# Editing an antibody Fv against Thermus aquaticus single-stranded DNA-binding protein

Target, the SSB domain: LNQVILMGNLTRDPDLRYTPQGTAVVRLGLAVNERRRGQEEERTHFLEVQAWRELAEWASELRKGDGLLVIGRLVNDSWTSSSGERRFQTRVEALRLERPT

Starting Fv: VH: QVQLVESGGGVVRPGRSLRLSCAASGFTITYLRFNWVRQAPGKGLEWVAYISATGRYIYYRDSVKGRFTISRDDSKNTLYLQMNSLRTEDTAVYYCARSMYPISRRSPVLTGLDVWGLGTTVTVSS VL: DIVMTQSPLSLSVTPGEPASISCRSSQSLDPGTGDIYFDWYLQKPGHSPQLLIYLVSKRFSGVPDRFSGSGSGTEYTLKISRVEAEDVGVYYCMQGSQIPPTFGQGTKLEIK

Predicted structure:
Amino acid sequence: LNQVILMGNLTRDPDLRYTPQGTAVVRLGLAVNERRRGQEEERTHFLEVQAWRELAEWASELRKGDGLLVIGRLVNDSWTSSSGERRFQTRVEALRLERPT
Amino acid sequence: QVQLVESGGGVVRPGRSLRLSCAASGFTITYLRFNWVRQAPGKGLEWVAYISATGRYIYYRDSVKGRFTISRDDSKNTLYLQMNSLRTEDTAVYYCARSMYPISRRSPVLTGLDVWGLGTTVTVSS
Amino acid sequence: DIVMTQSPLSLSVTPGEPASISCRSSQSLDPGTGDIYFDWYLQKPGHSPQLLIYLVSKRFSGVPDRFSGSGSGTEYTLKISRVEAEDVGVYYCMQGSQIPPTFGQGTKLEIK
Repeated sequence: LNQVILMGNLTRDPDLRYTPQGTAVVRLGLAVNERRRGQEEERTHFLEVQAWRELAEWASELRKGDGLLVIGRLVNDSWTSSSGERRFQTRVEALRLERPT
Repeated sequence: QVQLVESGGGVVRPGRSLRLSCAASGFTITYLRFNWVRQAPGKGLEWVAYISATGRYIYYRDSVKGRFTISRDDSKNTLYLQMNSLRTEDTAVYYCARSMYPISRRSPVLTGLDVWGLGTTVTVSS
Repeated sequence: DIVMTQSPLSLSVTPGEPASISCRSSQSLDPGTGDIYFDWYLQKPGHSPQLLIYLVSKRFSGVPDRFSGSGSGTEYTLKISRVEAEDVGVYYCMQGSQIPPTFGQGTKLEIK
């Protein structure tokens, strides 16, 4: 089971792109505010969310600061940098996106 | 398999109201964009209104602004066109149509109408 | 508003012969970079319109390859290499690069 549910606000305008095959893909920066038990301060987590196809196109209408509910899964990307170092990035791949009311 | 079906048309007098519905089947309207396009008897096609995937961007042709309201209810998989203060020149077959293209960036793209409904007839006459 | 002008308004064609329909826009639809949002639609008698060609030249799913589109700037053309009986109807061009999107007045294609 790999499922993530997040609610937060966009940190920037969506970065909509198309693959060479014409498939829409969007990158979203999401700020998730969390108040932990026993703490008065909020902690903010900054997460990368990626969406495809019609989800991506829908998300492209959003703007920095907009609220967003994300249902998705965690995905690890790994690659070797030009200097030979192994690099890792965790992102959320969206399965559903909604505006919180 | 993918279908749009309009309903709510009829014969009404000028000044009255009608509400058109466009029910989608075979796909969900969530994340998709829609238009209303009309065709007066014996005439060509005329775009009426657009609603974006989130509902944030809504556009109308000038002659219907202030009288017509496009809306969507994604939970019912249905688009609506509320038509108030109807005039004889609003007489037409009304189609709902899905747009392939999002509003990308700064400019809406309102072409690529890949799925059209069957149409519903609105007649406004005294 | 961008005015889309089709010619001819009516076309009578012998089966198997080619047909050509022109559409002129009152201003350029070419953004300089990116896509030209220009479509062709067919409305067969008694039916809803259907998409034939989008982005000037791309055939929609299920559209026979005898249909082709071309053009740029203010001039666009739909060609049917060999007209068949099922091609009868009214053809509309449409621009969606500016609000309001606008259609041409239509070209009626009939079989001789």

Binder residues carry H: for the heavy chain or L: for the light chain, and target residues have no prefix. Numbering is sequential along each chain. All structures and binding outcomes here are computed, not measured.

The site centres on a target helix bearing acidic E54, E57 and E61 beside hydrophobic L55 and W58. In CDR-H1, H:Y31 lies against E54, L55, W58 and L97, while H:R33 forms a salt bridge with E57. In CDR-H2, H:S52 and H:T54 hydrogen-bond to E61, and H:R56 pairs with D66. CDR-H3 meets E57 through H:P102.

## Mutant 1

The edits are H:L32K, H:A53P, H:I103G and H:R105K. H:A53 rests on W58 and bonds to E61 through its backbone, H:I103 grazes S60 and E61, and the others lack stable contacts. With these edits, predicted binding goes up, making this the current lead.

H:K32 forms a salt bridge with E54, a plausible source of the gain on this acidic helix, though no edit is isolated. H:P53 keeps W58 but, having no backbone NH, loses the E61 bond.

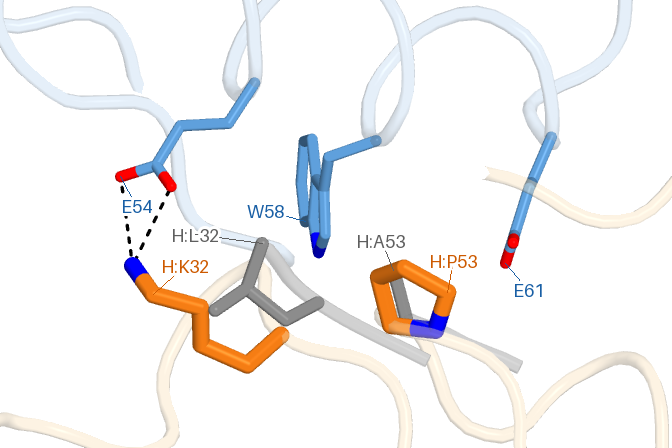
H:A53P and H:L32K near E54, W58 and E61, with old side chains gray, new ones orange and target residues blue. Here and below, any dashes link polar atoms that lie close in one sampled model; the discussion ignores those that don't recur across predictions.

## Mutant 2

This mutant combines H:T28E, H:R33K, H:P53A and L:P31D. Only H:R33, paired with E57, and H:P53, against W58, start in contact. The edits may leave the binder about as potent as the current lead, which stays.

H:A53 recovers the E61 bond, while H:K33 only brushes E57. H:Y101 replaces H:P102 on E57 and bonds to the A24 backbone. Gains and losses may cancel.

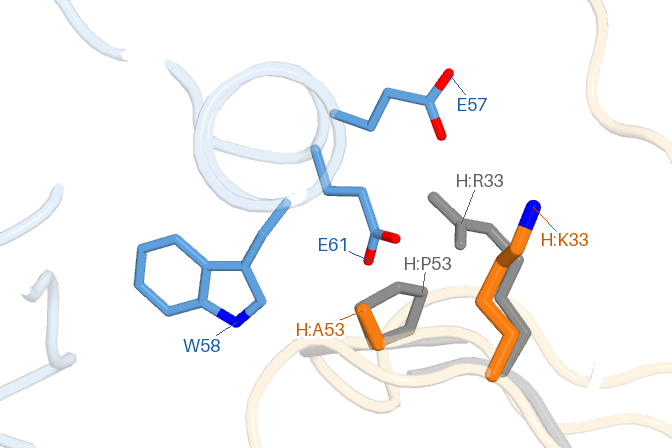
H:P53A and H:R33K beside E57, W58 and E61.

## Mutant 3

H:S104V, H:V109P and L:F38L alter residues with no lasting target contact. Our model suggests that they slightly enhance recognition, and they are carried forward.

The pose shifts. H:V104 bonds to G22 backbone to backbone, the H:R106 backbone bonds to Y18, and H:Y101 settles against R53 and E57 as H:P102 leaves. Since the new bonds use the binder's main chain, loop placement may matter more than valine itself.

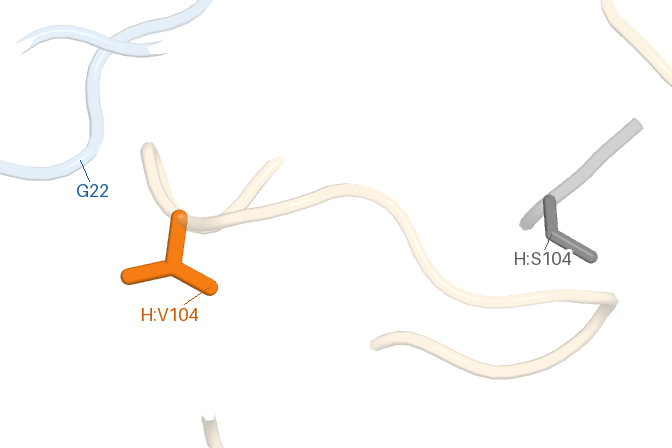
H:S104V near G22, with the old binder laid onto the new pose.

## Mutant 4

The edits are H:G55H, H:R56Y and H:Y101H. H:G55 grazes E61, H:R56 bonds to the E61 backbone and touches R63, and H:Y101 covers R53 and E57. Predicted affinity comes out behind the current lead.

H:Y56 meets E61, L62 and D66, and H:H55 has no stable partner. H:H101 bonds to E57 but loses R53. Several contacts form elsewhere too, so the contacts do not clearly explain the decline.

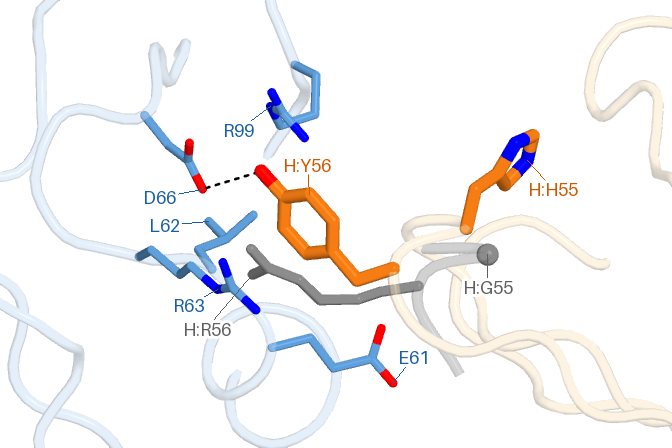
H:R56Y and H:G55H near E61, L62, R63 and D66.

## Mutant 5

This mutant carries H:S52H, H:Y57H, H:G103Y and H:V104D. H:S52 and H:Y57 engage E61, H:G103 skims G22 and T23, and H:V104 bonds to G22. With these edits, predicted binding goes down sharply.

No reliable pose emerges. Large rings replacing serine and glycine could crowd the interface, but the cause is unresolved.

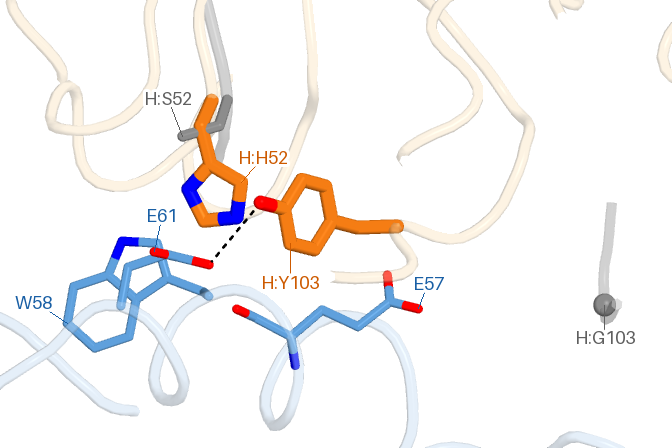
H:G103Y and H:S52H with E57, W58 and E61, the old binder overlaid on the new pose.

## Mutant 6

The edits are H:Y31E, H:T54Y, H:Y101Q and H:V104H. H:Y31 and H:T54 share W58 and bond to L97 and E61 respectively, H:Y101 covers R53 and E57, and H:V104 holds G22. The set may render the binder far less potent than the current lead.

The pose is too uncertain to read. One likely cost is trading an aromatic ring for a carboxylate beside hydrophobic W58 and acidic E54.

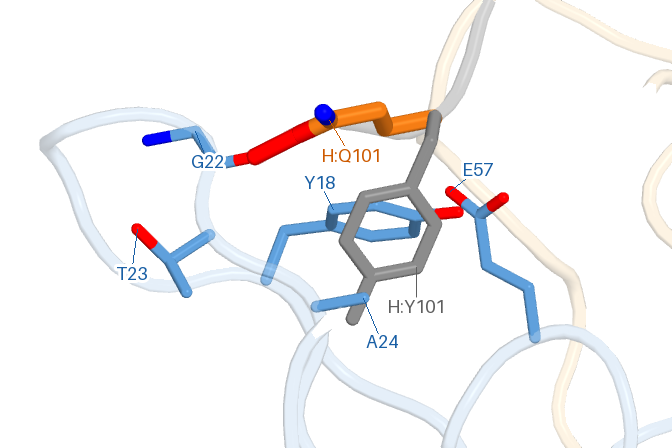
H:Y101Q with Y18, G22, T23, A24 and E57, the old binder overlaid on the new pose.

## Mutant 7

H:T54M, H:G55R, H:Y101L and H:R106F come together. Beforehand, H:T54 engages W58 and E61, H:G55 grazes E61, H:Y101 covers R53 and E57, and H:R106 bonds to Y18. Our model suggests that the edits hinder recognition.

In a shifted pose, H:M54 adds packing against L62 and R99 but loses the side-chain bond to E61. H:L101 disengages, H:F106 moves to R63, and H:Y31 loses its L97 bond. The added packing apparently fails to repay these losses.

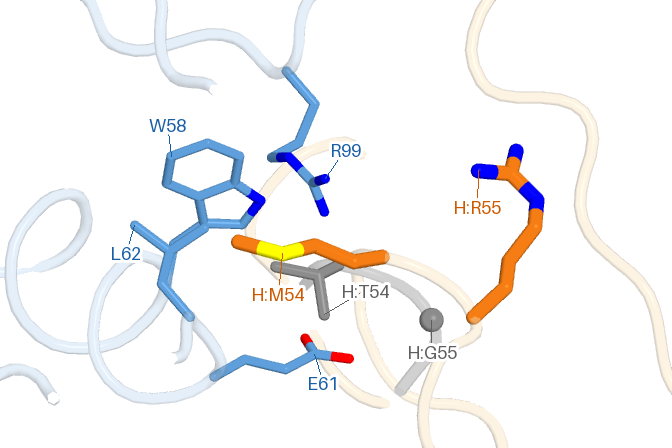
H:T54M and H:G55R near W58, E61, L62 and R99.

## Mutant 8

The edits are H:T28S, H:Y101P, H:G103S and H:V104T. H:T28 has no stable partner, H:Y101 lies on R53 and E57, and the other two sit by G22. Computed affinity comes out behind the current lead.

H:P101 keeps only E57, the G22 backbone bond disappears, and Y18 bonds to H:P102 instead of H:R106. A less favorable seating of CDR-H3 may be responsible.

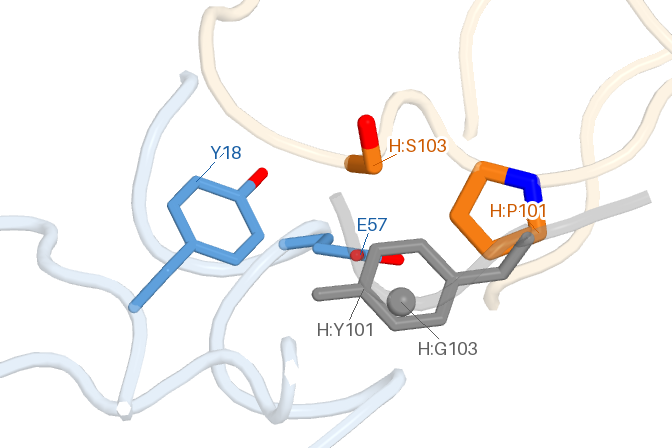
H:Y101P and H:G103S near Y18 and E57, the old binder overlaid on the new pose.

## Mutant 9

This mutant combines H:Y101E, H:L110I, L:D35N and L:K58N. Only H:Y101 starts in contact, with R53 and E57. With these edits, predicted binding goes down.

H:E101 bonds to the E54 backbone but brings its negative charge close to both E54 and E57. Repulsion probably outweighs that bond and the contacts gained elsewhere.

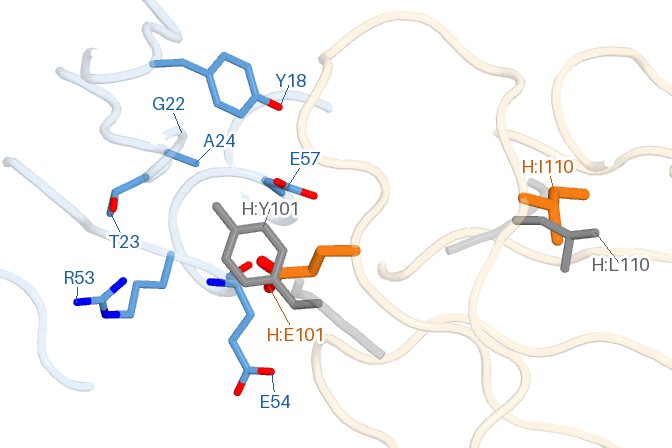
H:Y101E and H:L110I with target residues including R53, E54 and E57.

## Mutant 10

H:T28E, H:I58K, H:P102Q and L:S97T all replace residues without stable target contacts. They may render the binder slightly more potent, and this mutant becomes the current lead.

H:E28 forms a salt bridge with R96, the other three remain unengaged, and H:Y101 takes over packing on E54 from H:Y31. The charge pair may help, although the same edit forms no bridge in mutant 2.

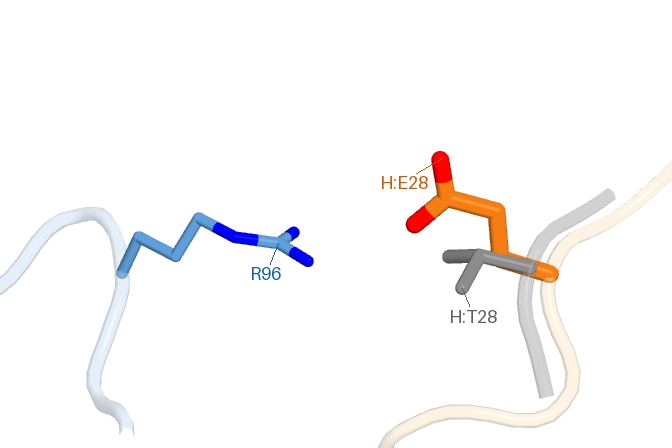
H:T28E beside R96.

## Mutant 11

The edits are H:E28S, H:T30L, H:P108H and H:L113M. Of the old residues, only H:E28 has a steady partner, R96. Our model suggests that recognition is essentially unaffected, and the current lead stays.

The R96 bridge is lost, H:L30 grazes E54, and neighboring contacts reshuffle. The bridge therefore seems a modest or replaceable contribution.

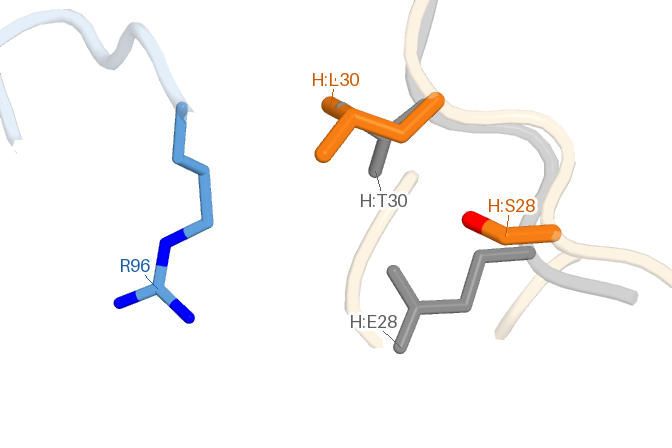
H:E28S and H:T30L shown with R96.

## Mutant 12

This mutant carries H:R33K, H:T54I, H:Y101E and H:R106E. H:R33 pairs with E57, H:T54 engages W58 and E61, H:Y101 spans A24, R53, E54 and E57, and H:R106 bonds to Y18. Predicted affinity comes out far behind the current lead.

The binder cannot be placed with confidence. Isoleucine lacks the hydroxyl that bonds to E61, and two added carboxylates probably suit the acidic helix poorly.

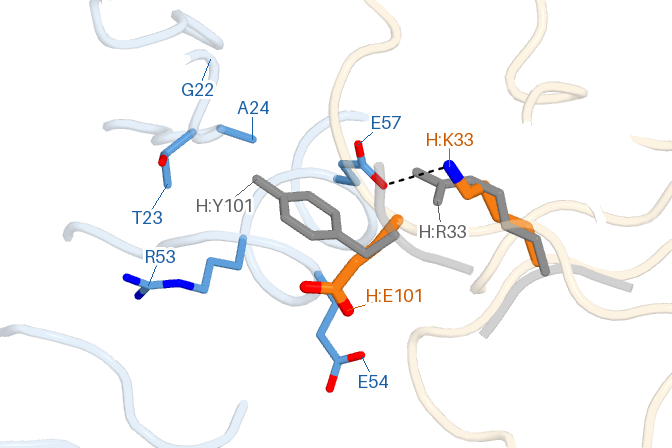
H:Y101E and H:R33K with target residues including A24, R53, E54 and E57.

## Mutant 13

The edits are H:Y101P, H:Q102N, H:V104T and L:T33N. H:Y101 links A24 to the helix, H:V104 bonds to G22, and the others are unengaged. With these edits, predicted binding stays put, as does the current lead.

H:P101 loses contact, but H:N102 packs against and bonds to E57, H:T104 rests on G22, and H:R106 bonds to S60. This may compensate for the tyrosine, unlike in mutant 8, which shares two of the edits.

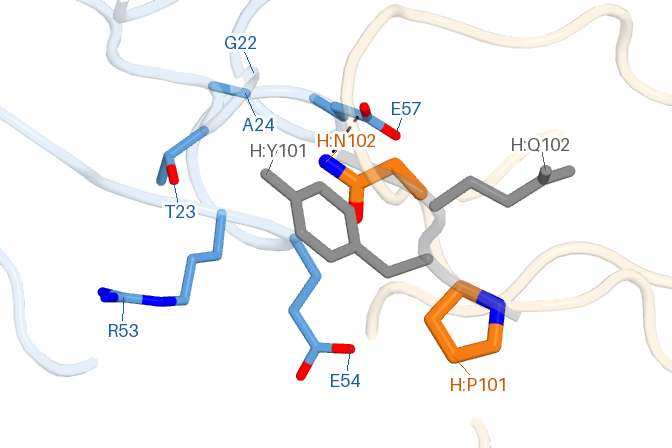
H:Y101P and H:Q102N with target residues including A24, R53, E54 and E57.

## Mutant 14

H:E28S, H:Y101E, H:G103L and H:V104T come together. H:E28 pairs with R96, H:Y101 spans A24 and the helix, H:G103 skims Q21 to T23, and H:V104 bonds to G22. The set may render the binder far less potent than the current lead.

The R96 bridge and G22 bond vanish, and H:E101 sits against like-charged E54. Because H:E28S and H:V104T each appear in neutral mutants, suspicion falls on the glutamate and the bulky leucine.

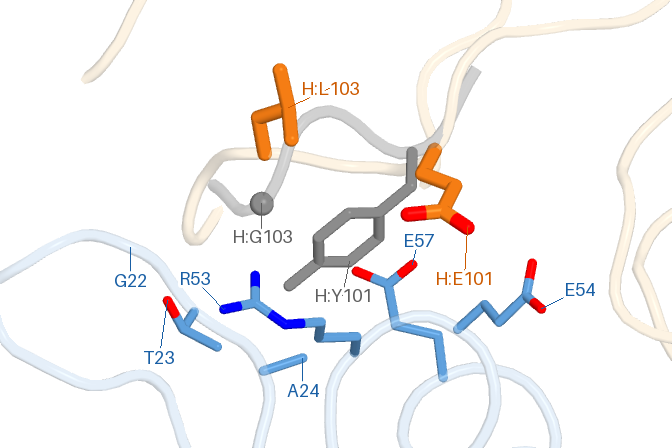
H:Y101E and H:G103L with target residues including G22, T23, E54 and E57.

## Mutant 15

The edits are H:E28Q, H:R56K, H:V104R and H:K105V. H:E28 pairs with R96, H:R56 engages E61, R63 and D66, H:V104 bonds to G22, and H:K105 brushes Y18. Our model suggests little effect on recognition, so the current lead stays.

The R96 and D66 bridges go, though H:K56 still bonds to the E61 backbone. H:R104 keeps the G22 bond and adds bonds to the P20 and Q21 backbones, while the H:V105 backbone bonds to Y18, perhaps balancing the losses.

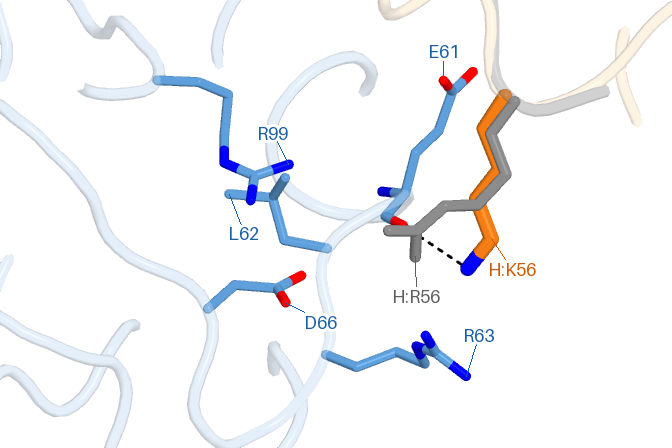
H:R56K near E61, L62, R63 and D66.

## Mutant 16

This mutant combines H:Y101E, H:V104T, H:G112S and L:G96Y. H:Y101 contacts A24 and the helix, H:V104 holds G22, and neither glycine has a stable partner. Predicted affinity comes out far behind the current lead.

There is no trustworthy pose. Repulsion at H:E101 would fit the earlier mutants, and replacing two glycines could also distort the loops.

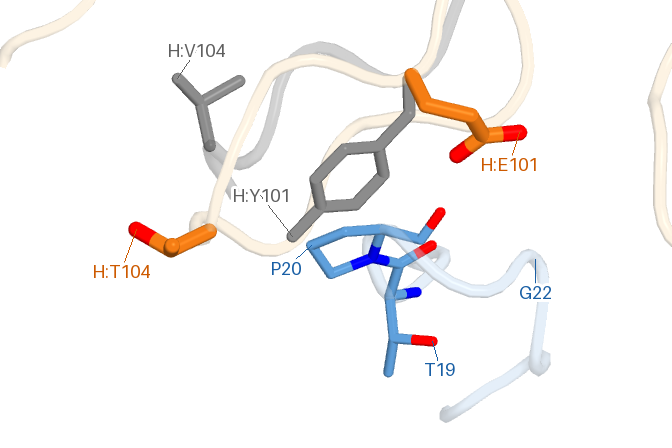
H:Y101E and H:V104T with T19, P20 and G22, the old binder overlaid on the new pose.

## The resulting design

Mutant 10 is the overall best, accumulating the edits of mutants 1, 3 and 10. It is predicted to bind far better than the starting Fv, with moderate confidence in its modelled interface.

Final Fv: VH: QVQLVESGGGVVRPGRSLRLSCAASGFEITYKRFNWVRQAPGKGLEWVAYISPTGRYKYYRDSVKGRFTISRDDSKNTLYLQMNSLRTEDTAVYYCARSMYQGVKRSPPLTGLDVWGLGTTVTVSS VL: DIVMTQSPLSLSVTPGEPASISCRSSQSLDPGTGDIYLDWYLQKPGHSPQLLIYLVSKRFSGVPDRFSGSGSGTEYTLKISRVEAEDVGVYYCMQGTQIPPTFGQGTKLEIK

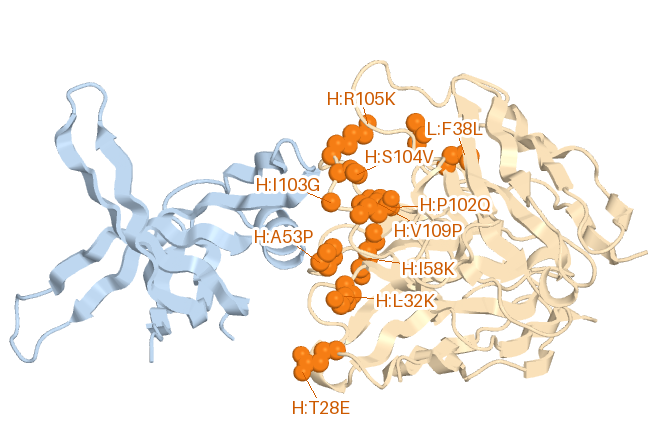
The final complex, with the target pale blue, the binder pale orange and side chains that differ from the start as orange spheres.

## What this target wants

The predictions favor a heavy-chain interface that complements the acidic helix: positive side chains at H:32 and H:33 for E54 and E57, and small hydroxyl groups at H:52 and H:54 for E61. Aromatic H:Y31 covers L55, W58 and L97, with H:P53 also on W58 and H:Y57 on E61. The outer salt bridges, H:E28 to R96 and H:R56 to D66, appear replaceable.

In CDR-H3, they favor tyrosine at H:101, although proline is tolerated in a mutant where H:N102 takes over E57. Glycine at H:103 and backbone bonds from H:104 to G22 and H:106 to Y18 accompany the best design, with valine or arginine accommodated at H:104.

The clearest thing to avoid is glutamate at H:101, since every mutant carrying it has weaker predicted binding. Larger replacements for H:T54 or H:G103 also consistently accompany losses. All these edits occur in groups, so each single-position preference remains an inference.